# Mutating a minibinder against a Caulobacter DUF2141 protein

The target was a DUF2141 domain-containing protein from Caulobacter. Its binding site spanned strands bearing both hydrophobic and charged side chains, together with neighbouring loops, one of them rich in glycine and aspartate.

Target sequence: MTLSKTLLAGLALAVLAAAPAARAQEALGDLTLSFPGLATKSGKVMIAVYDSAQGWAAGKAVRVAMAPASDSEPSAKIPALPTGTYAVRVFQDVDGDGKMSKNPFGLPTEPYGFSRDAMGQMGPPTFDDAAFEVKAGANAQTLHLK

Starting binder, 81 residues: MEFKLILISPEEFDDPEEYIFTKKEIPEILEIIEEFYEETKEVGGFYIVRNKKTGKVLKDLSALNALDSEWQKFKKFVKNL

Co-folded model of the target and the binder:
Amino acid sequence: MTLSKTLLAGLALAVLAAAPAARAQEALGDLTLSFPGLATKSGKVMIAVYDSAQGWAAGKAVRVAMAPASDSEPSAKIPALPTGTYAVRVFQDVDGDGKMSKNPFGLPTEPYGFSRDAMGQMGPPTFDDAAFEVKAGANAQTLHLK
Amino acid sequence: MEFKLILISPEEFDDPEEYIFTKKEIPEILEIIEEFYEETKEVGGFYIVRNKKTGKVLKDLSALNALDSEWQKFKKFVKNL
């Protein structure tokens, strides 16, 4: 009984103090992503947005979205991003399994891309290679999948 | 008939959660998708229901831009599998 009361009190106070006050006053940007020139109209463009090099390396996105590949101008809108630096990964989920298909060498076998059309030397680009700024108001990025 | 539910979140974009189920587990599956919706509604989540044997996508939903009516239709689809 005494252990439960201590845990509840500590957790409740920490959660209330951290969440609402820290974020209520940040300026927000809306990001529109466009994917012209898809080689196939099958499936959906799966989108992950990252706000740090650490998250980029660990696969820990801050937002996910999708765009139907069948649209003549595939696009997705990601609202209410705090202003700052972001990078985006996309892949076209042609077979609908929700995963980026890879061969045994770890190379993607479905179309994919990165913000700023970034390219790596011996693998995916770094966060800094793909990074762009989100400012308050409207922001736009065009990505080409290969 | 077996189905597969795939849930994609920001934290598991590269390694989505998967659940294999039959009609018997639909009540549990509905609880899982409700909890996932509440956890991800402000950051985005993607839902895929497939026939497990054939791999055919039966229904999907992207919650980030979804209307409440689209969410309710998705839940009704799962309920009536």

No experiment stands behind the structures or binding outcomes described here; all were computed predictions. Each mutant was made from, and compared with, the baseline, meaning the best design up to that point. All mutations were in the binder, and residues belonging to the target are identified as such.

## 1. P10->A

With P10->A, predicted affinity for the target worsened. In its binder loop, P10 had rested against target A61, V62, R63 and V64 and shared a backbone hydrogen bond with target A61. The mutant could not be placed reliably on the target. Alanine can also form backbone hydrogen bonds, so the likelier loss was the packing or rigidity of the proline ring.

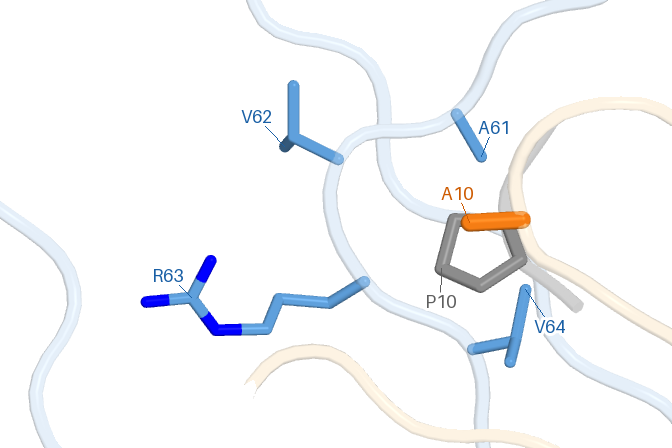
P10->A, with the old side chain in gray, the new one in orange, and target A61, V62, R63 and V64 in blue. These views use one predicted model apiece and draw its polar contacts as dashes; a bond that most other predictions lack is treated as absent in the text.

## 2. E18->I

Relative to the baseline, modelled binding deteriorated sharply with E18->I. E18, on the binder's second strand, had formed a salt bridge with target K99. Isoleucine offered no charge to pair with the lysine, which may explain why no dependable complex emerged.

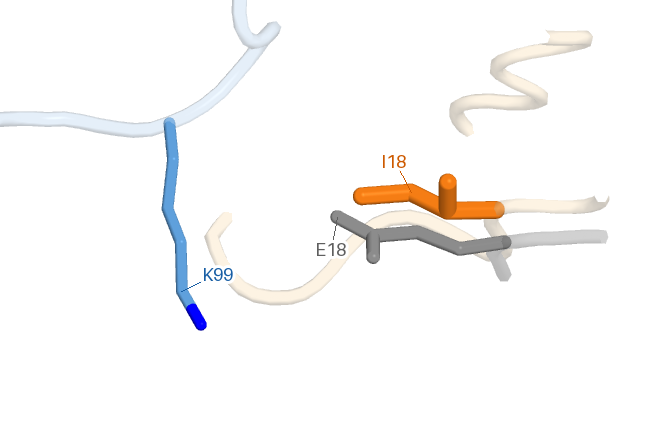
E18->I beside target K99.

## 3. I8->Y

Under I8->Y, computed binding was worse. I8, on the first strand, had only grazed target M46, V64 and G98, yet replacing it left the binder's placement uncertain. A large ring with a polar tip may have fitted poorly where a smaller, nonpolar side chain had sat.

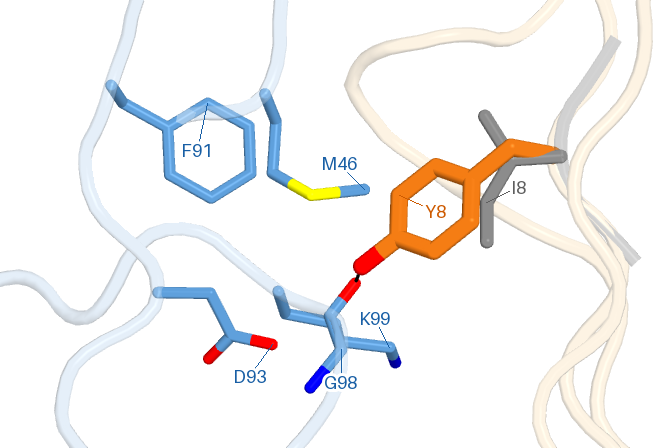
I8->Y with target M46, F91, D93, G98 and K99.

## 4. P16->N + R50->H

P16->N + R50->H left the binder's predicted hold much looser. Loop residue P16 had lain against target K99, and R50, on the third strand, against target G96 and D97. No trustworthy arrangement was found for the mutant. Asparagine lacks proline's stiffness and histidine lacks arginine's reach, but their effects could not be separated.

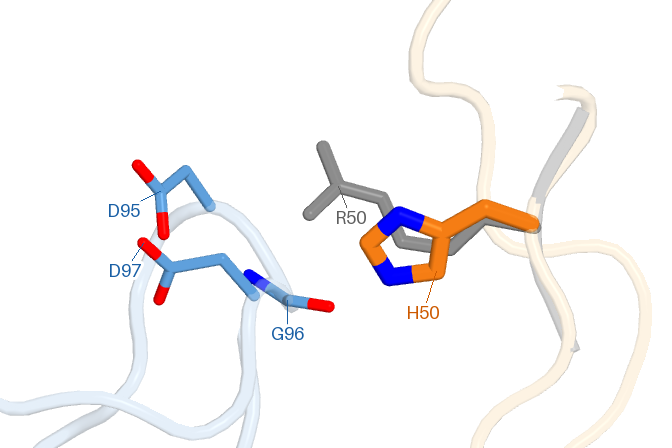
R50->H, with the mutant laid onto the earlier design's pose, near target D95, G96 and D97.

## 5. D14->P

D14->P was expected to compromise binding severely. Loop residue D14 had made a salt bridge with target R89, whereas the mutant had no well-defined position on the target. Proline removed the charge and constrained the backbone, and either change could have been responsible.

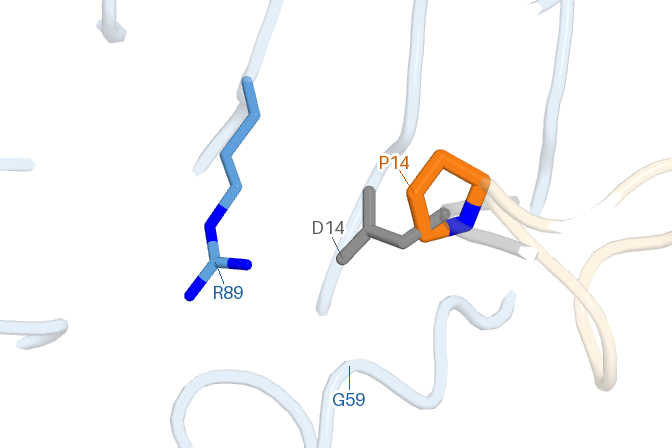
D14->P with target G59 and R89.

## 6. E18->F

After E18->F, predicted binding deteriorated greatly. The carboxylate that had paired with target K99 was again gone, and the complex was again uncertain. Branched and aromatic hydrophobic residues had now fared alike, suggesting that this strand position needed its negative charge.

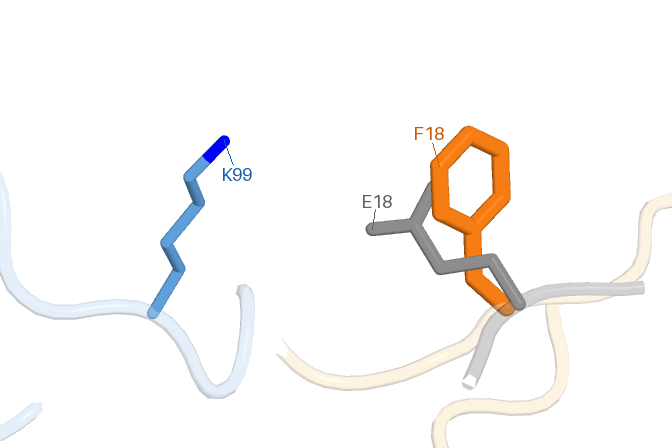
E18->F beside target K99.

## 7. L61->F

With L61->F, predicted affinity improved greatly. Neither side chain at this fourth-strand position touched the target consistently, so the contacts did not explain the gain. Better packing within the binder was one possibility. This mutant became the baseline.

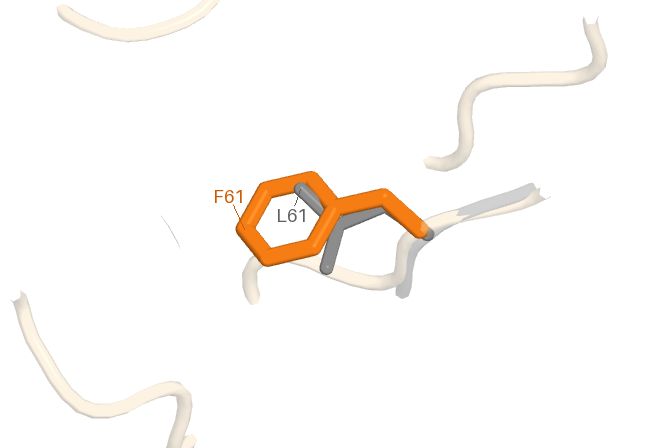
L61->F, with no target residue close enough to be drawn.

## 8. F46->L

Relative to the new baseline, modelled binding improved markedly with F46->L. On the third strand, F46 had leaned on target K44, M46 and M66; leucine instead met target V64, A65 and M66. Elsewhere, I8 gained contact with target G98, D60 reached target M66, and R50 formed a hydrogen bond to the backbone of target D95. Packing was lost between R50 and target G96, and between S62 and target M66.

The smaller hydrophobic side chain may have let the binder settle more favorably against the target's strands. The mutation was carried forward alongside L61->F.

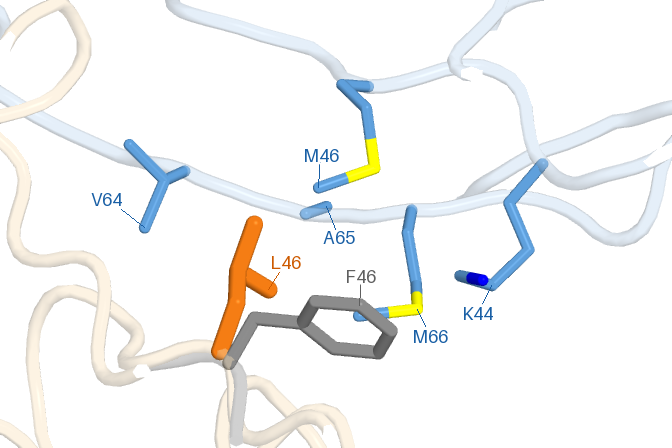
F46->L with target K44, M46, V64, A65 and M66.

## 9. E12->N + Y47->F

Under E12->N + Y47->F, computed binding was better. Loop position 12 had no persistent target contact before or after, and both rings at third-strand position 47 merely brushed target M66. I8 lost its packing against target G98. These contacts did not account for the gain, and neither the removed charge nor the removed hydroxyl could be credited alone. Both mutations joined the baseline.

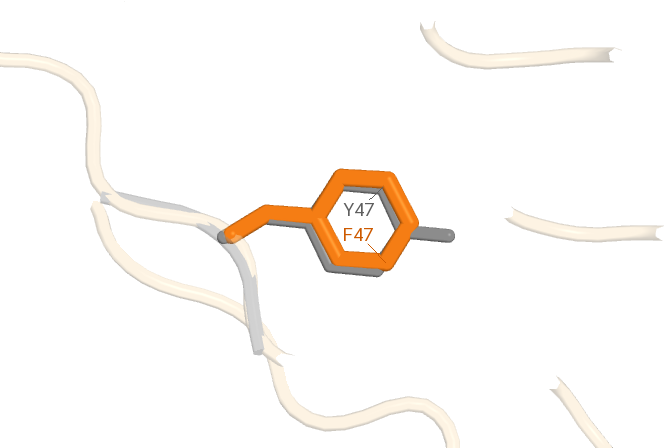
Y47->F, with the old binder laid onto the new pose and no target residue near enough to be drawn.

## 10. F21->L

F21->L left the predicted hold about as it was. F21, on the second strand, had only skimmed target L3, and leucine made no lasting contact. R50 also lost a hydrogen bond to the backbone of target G96, apparently at little cost. The baseline kept F21.

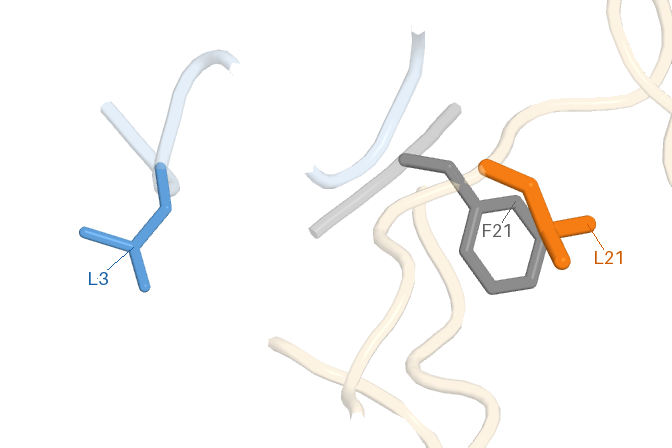
F21->L beside target L3.

## 11. I8->Q

I8->Q was expected to weaken binding greatly. Where isoleucine had lightly touched target M46, V64 and G98, glutamine pressed against target G98 and hydrogen-bonded to its backbone. The new bond may not have repaid the cost of partly burying a polar amide. Taken with the tyrosine result, this suggested a preference for a compact, nonpolar residue, and I8 stayed.

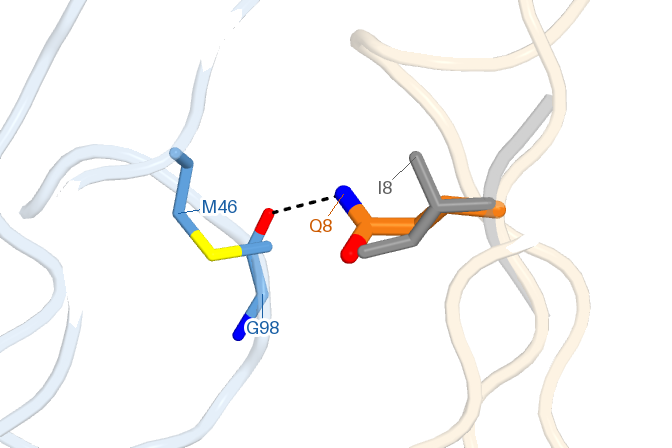
I8->Q with target M46 and G98.

## 12. F13->I

After F13->I, predicted binding deteriorated. From its loop, F13 had reached into a hydrophobic patch formed by target M46, I47, A48, V64 and F91. Of these, isoleucine retained only V64, probably because it was too short to cover the patch. New packing of I8 against target G98 and a backbone hydrogen bond from E11 to target K60 did not compensate, and the mutation was dropped.

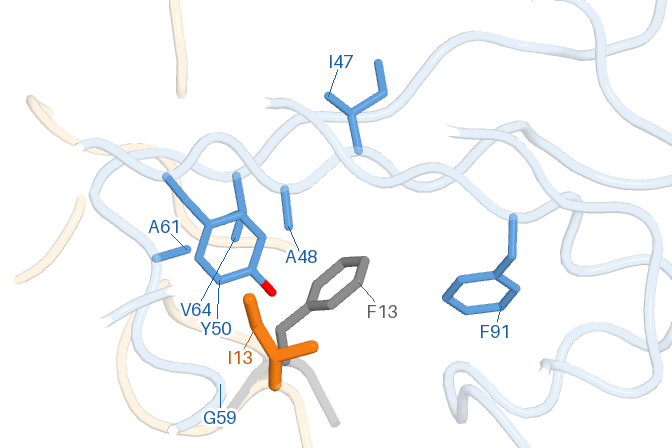
F13->I with target I47, A48, Y50, G59, A61, V64 and F91.

## 13. F13->Y

With F13->Y, predicted affinity worsened. Tyrosine preserved the ring's packing partners and added a hydrogen bond to the backbone of target M46, so the contacts alone did not explain the decline. Stripping water from the hydroxyl, or making room for it, may have cost more than the bond returned. F13 was retained.

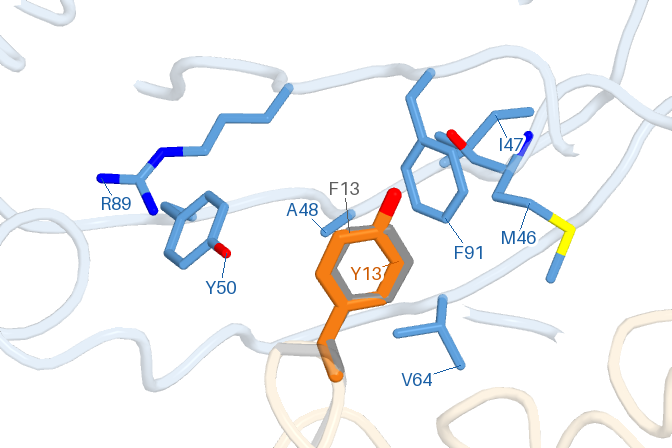
F13->Y with target M46, I47, A48, Y50, V64, R89 and F91.

## 14. E25->K

Relative to the baseline, modelled binding was essentially unchanged by E25->K. E25, in the first helix, had rested on target L3, while lysine found no regular partner. The glutamate had made no salt bridge to the target, which may be why charge reversal was tolerated. The mutation was not adopted.

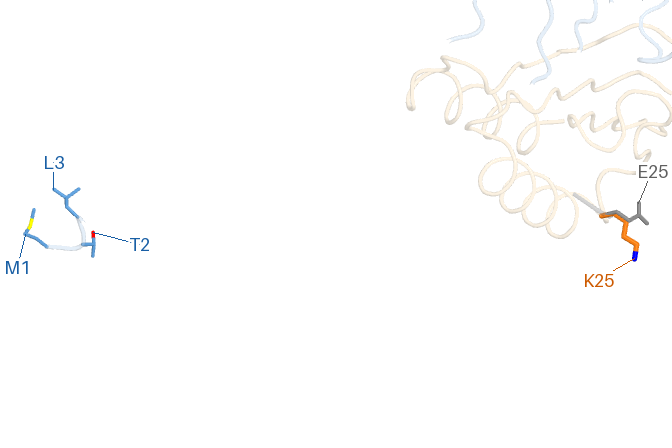
E25->K with target M1, T2 and L3.

## 15. E42->S

Under E42->S, computed binding was largely unaffected. Both residues at this loop position made only glancing contact with target R63. Opposite charges lying near each other had apparently not amounted to a useful pairing, and the baseline stood.

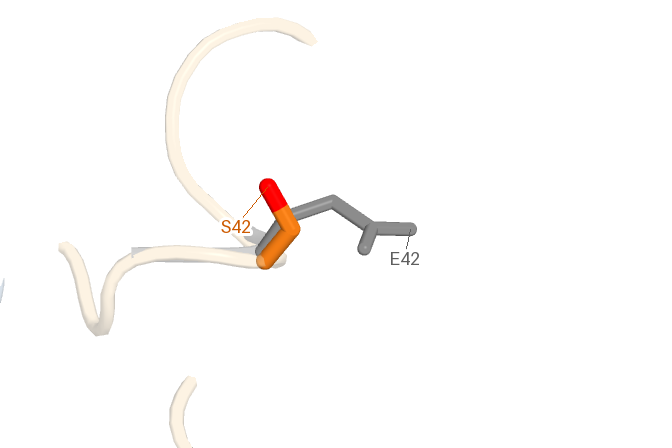
E42->S, with no target residue close enough to be shown.

## 16. I20->T

I20->T left the predicted hold much as before. On the second strand, I20 had marginally touched target L3 and S4, and threonine made no sustained contact. The hydrogen bond from R50 to the backbone of target G96 again disappeared without evident penalty. The baseline kept I20.

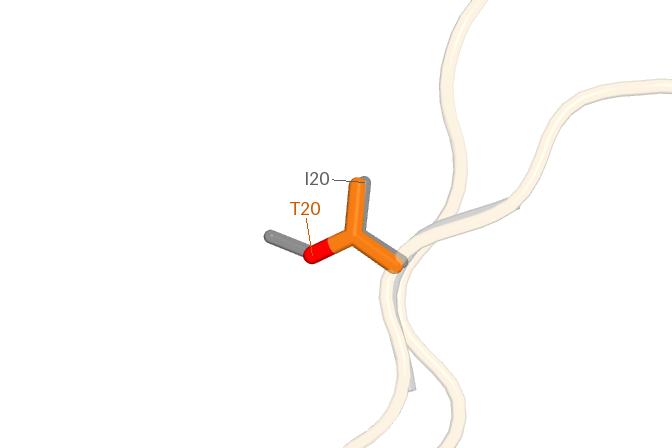
I20->T, with no target residue near enough to appear.

## The final design and what the target favored

The best design carried E12->N + F46->L + Y47->F + L61->F. It was predicted to bind far better than the starting design, and its interface was modelled with confidence.

Final sequence: MEFKLILISPENFDDPEEYIFTKKEIPEILEIIEEFYEETKEVGGLFIVRNKKTGKVLKDFSALNALDSEWQKFKKFVKNL

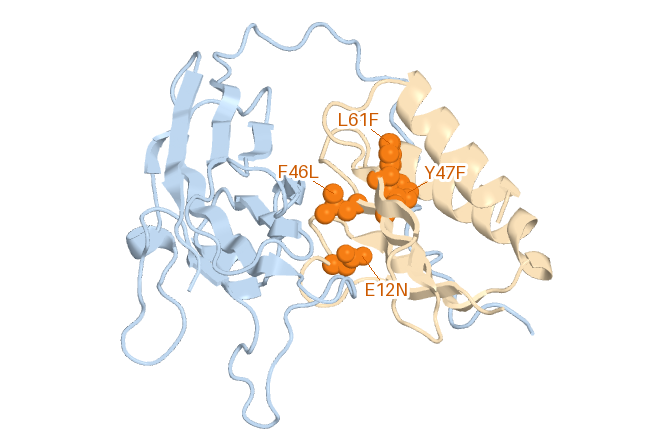
The whole final complex, with the target in pale blue, the binder in pale orange, and side chains that differ from the start as orange spheres.

The predictions favored well-fitted nonpolar side chains against the target's strands: phenylalanine at binder position 13 in the patch around target M46 and F91, leucine at 46 against target V64 to M66, proline at 10 along target A61 to V64, and isoleucine at 8. They also favored phenylalanine at 61 and the combination of N12 and F47, despite little or no direct contact.

Around this centre, the predictions favored glutamate at 18, facing target K99, and keeping the P16 and R50 pair against the same target loop. Aspartate was preferred to proline at 14, although its salt bridge was absent from the final interface. D60 paired with target K44, V43 made a backbone hydrogen bond with target V64, and L64 covered target I78 and P79, but none of these positions was tested. Binder positions 20, 21, 25 and 42 each tolerated the substitution tried.

The changes the predictions disfavored were hydrophobic replacements for E18, loss of the proline at 10, a new proline at 14, a smaller side chain at 13, and polar groups at 8 or 13, even when these added a hydrogen bond.